# Design review: an antibody Fv against a *Coccidioides immitis* reductase domain

The target is the FAD-binding FR-type domain of NADH-cytochrome b5 reductase 2 from *Coccidioides immitis*.

Target sequence: QGWVDLKLAGIETLSHNVKRFRFEFPDSESVSGLHIASALLTKYKGPKDEKPTIRPYTPVSEEEQPGYLDLVVKQYPNGPMSTHLHNMAVGQQLSFKGPIPKYPWE

Starting Fv, with heavy (H:) and light (L:) chains each numbered sequentially: VH: QVQLVQSGAEVKKPGASVKVSCKAFGYTFSINFLHWVRQAPGQGLEWVGWIFPPLEYPNYAQKFQGRVTMTRDTSISTAYMELSRLRSDDTAVYYCARDLGDTGALAIWGQGTMVTVSS VL: DIQMTQSPSSVSASVGDRVTIACRASESIDLQLNWYQQRPGKAPQLLIYAADILHSGVPSRFSGSGSGTDFTLTINSLQPEDFATYYCQQTKGSEFTFGGGTKLEIK

Folding the sequences together gives this model.
Amino acid sequence: QGWVDLKLAGIETLSHNVKRFRFEFPDSESVSGLHIASALLTKYKGPKDEKPTIRPYTPVSEEEQPGYLDLVVKQYPNGPMSTHLHNMAVGQQLSFKGPIPKYPWE
Amino acid sequence: QVQLVQSGAEVKKPGASVKVSCKAFGYTFSINFLHWVRQAPGQGLEWVGWIFPPLEYPNYAQKFQGRVTMTRDTSISTAYMELSRLRSDDTAVYYCARDLGDTGALAIWGQGTMVTVSS
Amino acid sequence: DIQMTQSPSSVSASVGDRVTIACRASESIDLQLNWYQQRPGKAPQLLIYAADILHSGVPSRFSGSGSGTDFTLTINSLQPEDFATYYCQQTKGSEFTFGGGTKLEIK
């Protein structure tokens, strides 16, 4: 259905409530292809949830590098996805859906 | 400044369809859910659904599933809500609204569009 | 999905009074509750999000509290411009349902 699981590969703390998250595609040769302002949906279903949480984010990637995307996320009090993101550990996955536009990589 | 401007009032007969527009000014149409909420005369607020405009990806309240269609035209920063097979109890003011971060809070509202369904 | 019950349905109070409006969810919604004010003939306006966070520009006489299933909006020192209907809304479920509203009449 167009959902892709990406692995959290890096976390950079920018402020007390803002972090930069780097998500890698499953295949390092995959083209990220994201355009500036291309928004994505994120999906997460916790162990106690009957339905997944779906929320939008816009990546901050301006680089035409294959294999990853970056999110800069402000944690909102009681924001279910922003709180989940801020509690994730490197190596965990998150589901993404959207126009992952293909940049020419050659 | 950020604002949402909706199309004008509509009068429809039962069984017809109505399509309400919501034009966004002062921000990119590509970064938030856009919600639709209705309010029958003298009644409370009723959530109809949201659309994620970049993907034209909707989420409808079950009550409206099968009768509502949410779409958009990103070239003119406009979202649409179409409600079909209208009944008299669909008479309401229909609002569009933009949420705030991932809170689901509706921080910016359109002025509302009155839709009247009568014989 | 998740049902929201507001009480009372209406309340009359005087300028300067403290008014409390309650909202109850049919199941736990953690802190995922927002409050709105709607003046007659106007679109609703966001007052409080995440149960107790005031939206930008909202006067400090408004406050929210609660978690789980029981939530409260409090207006301290009621002003004439607070005559309006107030709605709670949950955002935990897949449908972002509203409470039935509380009409505040100032006397």

Every structure and effect here comes from comparing computed predictions, not from measurement.

## The heavy-chain loops and CDR-L3

With H:P54L in CDR-H2 and H:D102R in CDR-H3, affinity for the target will probably decrease relative to the starting design, which is the baseline. Neither design is placed reliably on the target, so contacts cannot explain the drop. Leucine frees a backbone that proline restrains, while arginine reverses a charge and lengthens the side chain. Either could be responsible, and neither is kept.

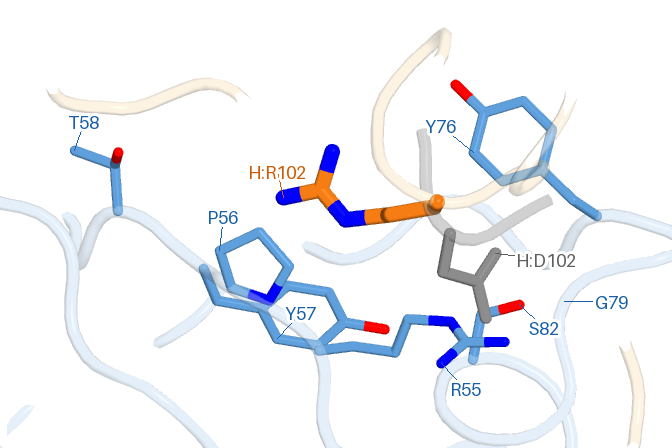
H:D102R near target Arg55, Tyr76 and Ser82, with the old side chain gray, the new one orange and target residues blue. Throughout, dashed lines are the polar contacts of just the one model drawn; some don't hold up in repeat predictions, and the text doesn't count them.

Judged against the baseline, the H:F52N mutant's predicted hold on the target is looser. This CDR-H2 substitution trades an aromatic ring for a small polar amide. Lost nonpolar surface is a plausible cause, though there is no dependable binding geometry to confirm it.

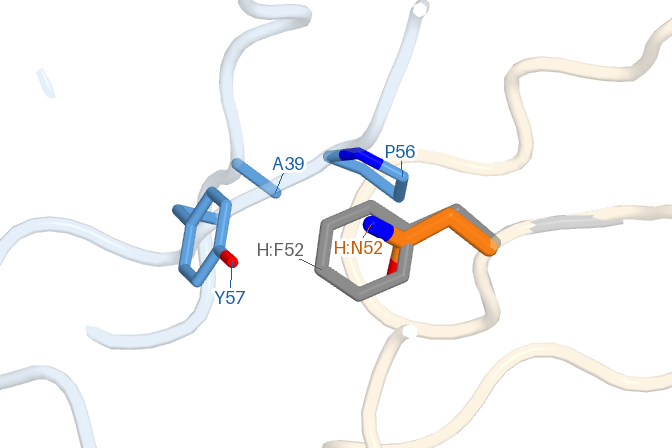
H:F52N beside target Ala39, Pro56 and Tyr57, with the old binder overlaid on the new pose.

With H:S30I, H:F52L and H:G101W in place, the target is expected to be engaged less well than by the baseline. Each heavy-chain loop changes: CDR-H1 gains a branched hydrophobe, CDR-H2 loses a ring, and CDR-H3 exchanges a flexible glycine for the bulkiest side chain. The binding mode stays uncertain, and the effects cannot be separated.

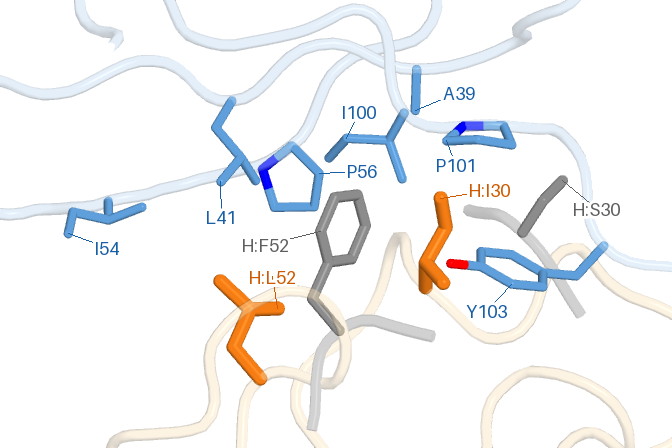
H:F52L and H:S30I, shown with target Ala39, Leu41, Pro56, Ile100 and Tyr103.

The modelled effect of H:I31H, H:L55M and L:F96Q on binding is roughly neutral. Hydrophobic residues in CDR-H1 and CDR-L3 become more polar, while CDR-H2 keeps a nonpolar side chain of similar size. Without trustworthy contacts, it is unclear whether each substitution is tolerated or their effects cancel. The baseline is unchanged.

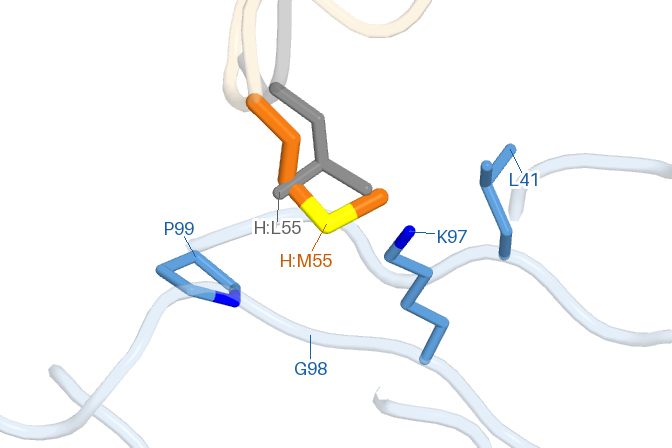
H:L55M near target Leu41, Lys97, Gly98 and Pro99.

## CDR-H2 and CDR-H3

If H:P54Y and H:D102I are made together, affinity will probably fall. Tyrosine puts a large aromatic group where proline shaped the loop, and isoleucine replaces a carboxylate with a side chain that cannot hydrogen bond. No reliable pose explains the result. The first mutant changes the same positions with different chemistry, which suggests that the cost lies in what is removed.

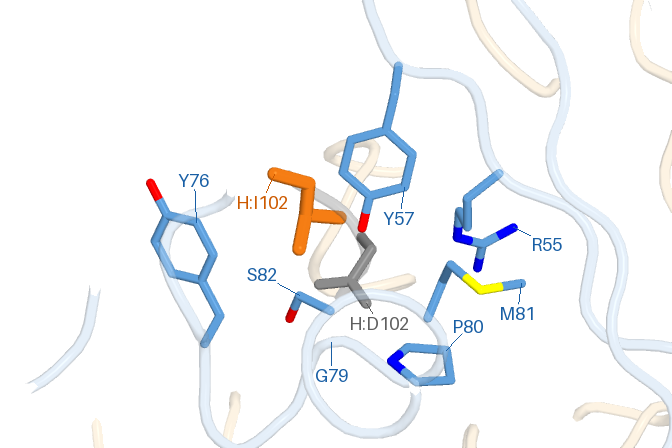
H:D102I among target Arg55, Tyr76, Met81 and Ser82.

Compared with the baseline, the H:D102G mutant has a looser predicted grip. Its placement is also unresolved, but this substitution isolates H:Asp102. Glycine adds no bulk, so crowding is an unlikely cause. More probably the aspartate contributes something useful, either to binding or to the shape of CDR-H3.

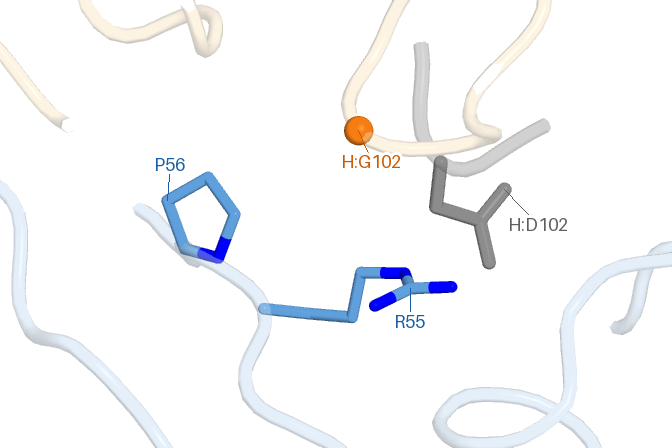
H:D102G with target Arg55 and Pro56, the old binder superimposed on the new pose.

With H:L55Y in CDR-H2, modelled engagement is worse than the baseline's. There are no credible contacts to compare. Since methionine appears here in a neutral mutant, the position may accommodate an aliphatic chain more readily than a broad, rigid ring with a hydroxyl.

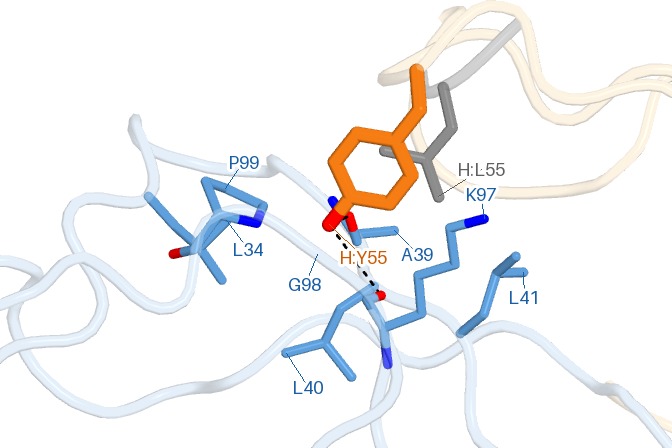
H:L55Y near target Ala39, Leu41, Lys97 and Gly98.

The predicted effect of H:D102Y on binding is negative. Tyrosine can hydrogen bond, but it is uncharged and much larger than aspartate. The geometry remains undetermined, yet losses with both glycine and tyrosine point toward a need for aspartate's particular chemistry.

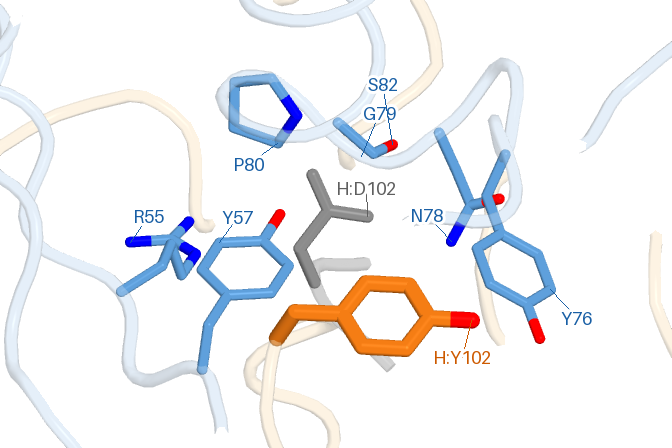
H:D102Y alongside target Arg55, Tyr76, Asn78 and Ser82.

With H:I31Y, H:Y57A and H:D102E combined, affinity will probably decrease. Glutamate keeps the negative charge but carries it one carbon farther out, while CDR-H1 gains a ring and CDR-H2 loses one. The complex is too uncertain to assign blame, so this mutant does not establish that glutamate alone is harmful.

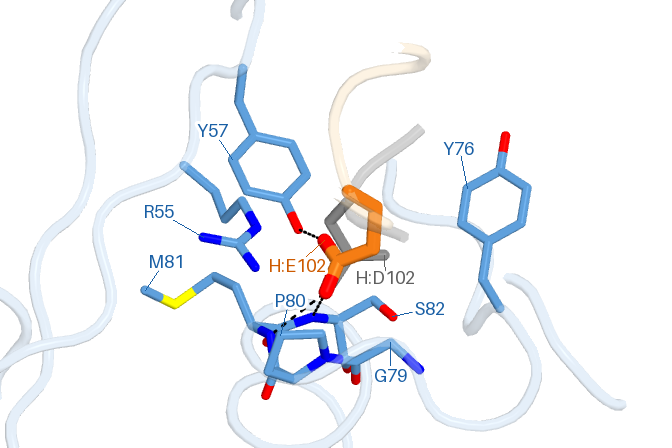
H:D102E with target Arg55, Gly79, Met81 and Ser82.

Set against the baseline, the H:F52Y mutant's computed hold is neither firmer nor looser. It does, however, adopt a well-defined pose, which the baseline lacks. H:Tyr52 rests against target Ala39, Leu40, Leu41 and Pro56 and hydrogen bonds to the backbone of target Leu40. A ring suits this nonpolar patch, but the contacts bring no clear net gain, and H:Phe52 stays.

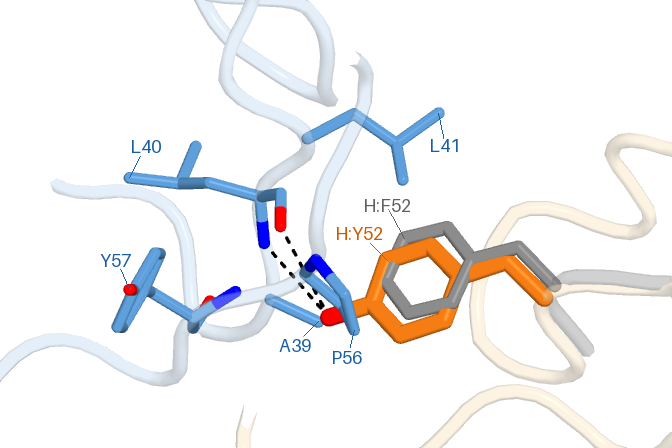
H:F52Y beside target Ala39, Leu40, Leu41 and Pro56.

With H:F52L, H:P54N and H:D102Y in place, the target is predicted to be engaged more weakly than by the baseline. No interpretable contacts emerge. H:D102Y is already unfavorable alone and could account for the result. Removing the ring and the proline from CDR-H2 may add to the cost.

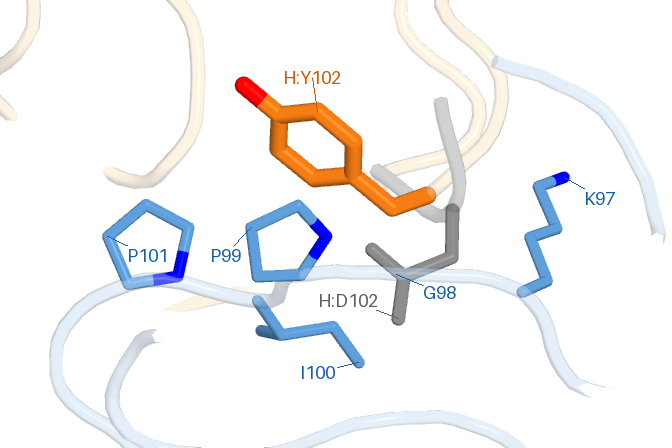
H:D102Y with target Lys97, Pro99 and Ile100, the old binder overlaid on the new pose.

## CDR-L3 and the heavy-chain contact sites

The computed effect of L:G93N on binding is positive, and this mutant becomes the baseline. Where the starting design has no settled placement, this one does, with L:Asn93 of CDR-L3 lying against target Lys51. Asparagine offers a polar side chain compatible with a lysine neighbor and allows less backbone freedom than glycine. Either the contact or a steadier loop could explain the gain.

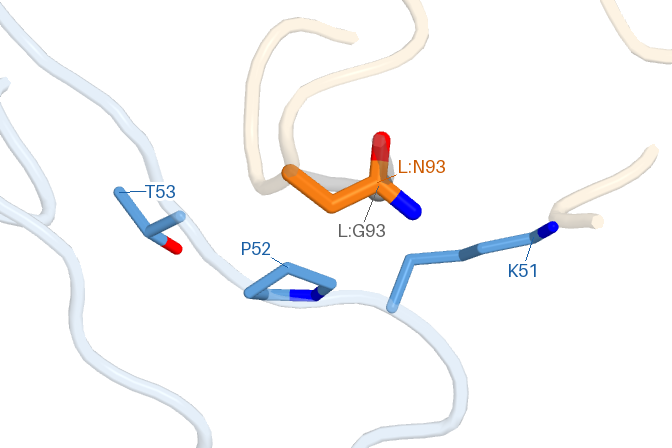
L:G93N near target Lys51, Pro52 and Thr53, with the old binder superimposed on the new pose.

If H:F52R, H:G101I and L:S94T are added, affinity will probably decrease sharply. In the baseline, H:Phe52 covers target Ala39, Leu40, Leu41 and Pro56, and H:Gly101 only grazes target Arg55. L:Ser94 touches target Ile54 and hydrogen bonds to the backbone of target Pro52 through both its own backbone and its side chain.

The mutant no longer docks convincingly and is dropped. Putting a charged arginine on a nonpolar patch is a likely cause, although the branched side chains added to CDR-H3 and CDR-L3 could also disturb the fit.

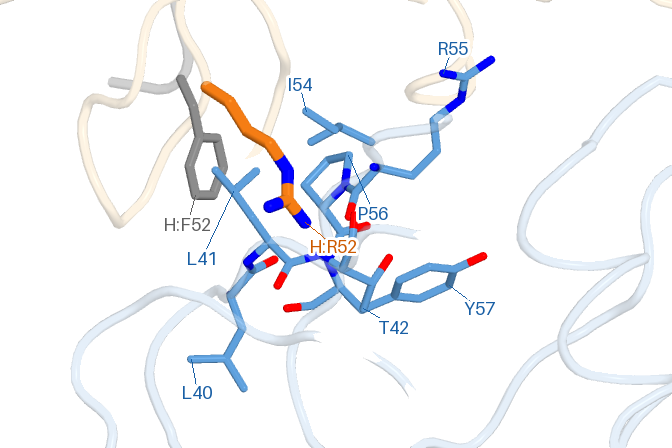
H:F52R near target Leu40, Leu41, Ile54 and Pro56, with the mutant overlaid on the earlier design's pose.

Judged against the baseline, the H:D102M mutant's predicted hold is far looser. Baseline H:Asp102 forms a salt bridge and a backbone hydrogen bond with target Arg55 and nestles against target Gly79 and Met81. It also hydrogen bonds to the backbones of target Met81 and Ser82 and to that serine's side chain.

A short carboxylate suits this cluster of donors beside a positive charge. Methionine cannot reproduce those polar side-chain interactions, and the mutant has no dependable pose. The same site may explain why every earlier mutant lacking H:Asp102 fares worse.

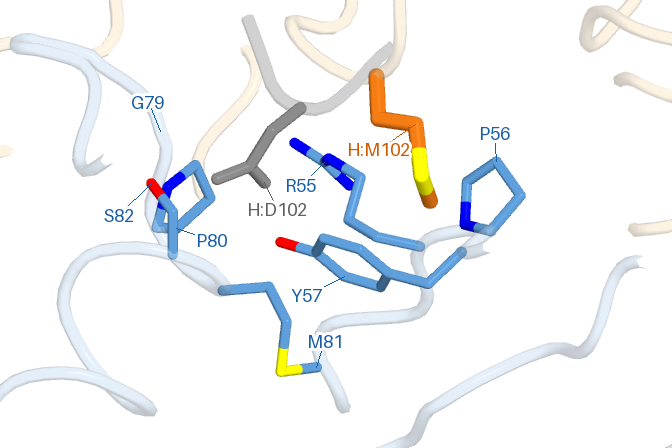
H:D102M among target Arg55, Gly79, Met81 and Ser82, with the mutant superimposed on the earlier design's pose.

## CDR-H1, CDR-L1 and CDR-H3

With H:F33L and L:L31G in place, the target is expected to be engaged far better than by the baseline, and both substitutions are carried forward. In CDR-H1, H:Phe33 contacts target Leu41, Ile54, Arg55 and Pro56, whereas the smaller H:Leu33 reaches only Pro56. In CDR-L1, L:Leu31 leans on target Pro77 and Asn78, whereas L:Gly31 makes a backbone hydrogen bond to Asn78. Nearby, L:Gln32 loses its hydrogen bond to the backbone of target Asn78, and L:Ala50 stops packing against that residue.

The contacts alone do not explain so large a gain. Smaller side chains may let the Fv seat with less strain, but neither substitution is tested separately.

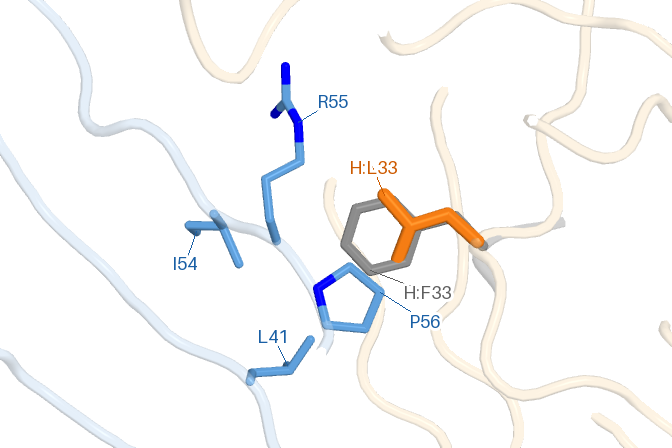
H:F33L with target Leu41, Ile54, Arg55 and Pro56.

The predicted effect of H:T28N, H:G104L and L:Q32R on binding is positive, making this mutant the baseline. In CDR-H1, neither H:Thr28 nor H:Asn28 touches the target consistently. In CDR-H3, H:Leu104 lies against target Arg55, where glycine makes no lasting contact. In CDR-L1, L:Arg32 keeps the packing that glutamine has with target Asn78 and Pro80.

Elsewhere, L:Ser94 gains a hydrogen bond to target Lys51, while L:Asp1, L:Thr91 and L:Lys92 lose backbone hydrogen bonds to target Glu50, Arg55 and Thr53, respectively. The leucine may help by covering the arginine that pairs with H:Asp102, but the gain belongs to the substitutions as a group.

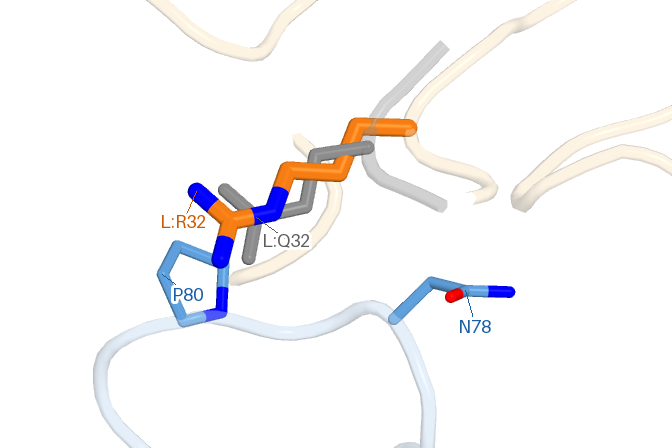
L:Q32R beside target Asn78 and Pro80.

## The whole interface

The best design overall carries H:T28N, H:F33L, H:G104L, L:L31G, L:Q32R and L:G93N. It is predicted to bind far better than the starting Fv, and its interface is modelled with confidence.

Final sequences: VH: QVQLVQSGAEVKKPGASVKVSCKAFGYNFSINLLHWVRQAPGQGLEWVGWIFPPLEYPNYAQKFQGRVTMTRDTSISTAYMELSRLRSDDTAVYYCARDLGDTLALAIWGQGTMVTVSS VL: DIQMTQSPSSVSASVGDRVTIACRASESIDGRLNWYQQRPGKAPQLLIYAADILHSGVPSRFSGSGSGTDFTLTINSLQPEDFATYYCQQTKNSEFTFGGGTKLEIK

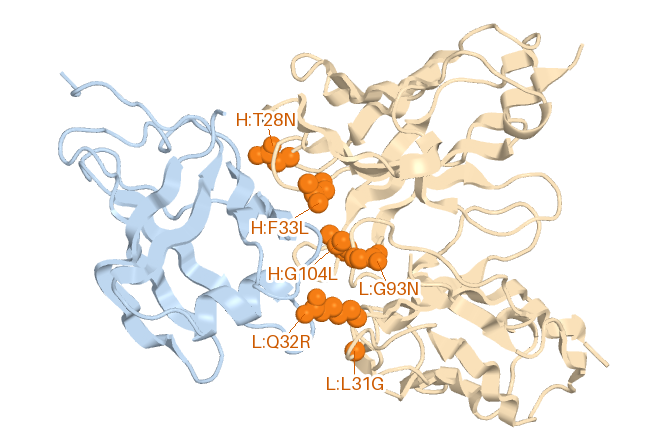
The final complex, with the target pale blue, the binder pale orange and side chains that differ from the start as orange spheres.

The predictions most clearly favor a short, acidic side chain at H:102, where aspartate pairs with target Arg55 and hydrogen bonds to target Met81 and Ser82. Glycine, tyrosine and methionine are each unfavorable alone, and no combination that replaces the aspartate matches its baseline. Beside it, H:Thr103 meets target Tyr76 and H:Leu104 adds nonpolar contact with target Arg55.

On the hydrophobic patch around target Leu41, Ile54 and Pro56, the predictions favor an aromatic residue at H:52, either phenylalanine or tyrosine. The rings of H:Trp50 and H:Tyr57 extend this surface, though neither is tested alone. An aliphatic side chain appears to suit H:55, against target Leu41, Lys97 and Gly98.

The light chain handles the more polar sites. The backbones of L:Gly31 and L:Ala50 hydrogen bond to target Asn78, while L:Ser94 and L:Glu95 hold target Lys51 through a hydrogen bond and a salt bridge. The models prefer asparagine to glycine at L:93, and favor the smaller H:Leu33 and L:Gly31 as a pair.

The predictions argue against replacing H:Asp102, removing the ring at H:52 or putting tyrosine at H:55. Replacing H:Pro54 or enlarging H:Gly101 also deserves caution, although those substitutions appear only alongside other suspect ones.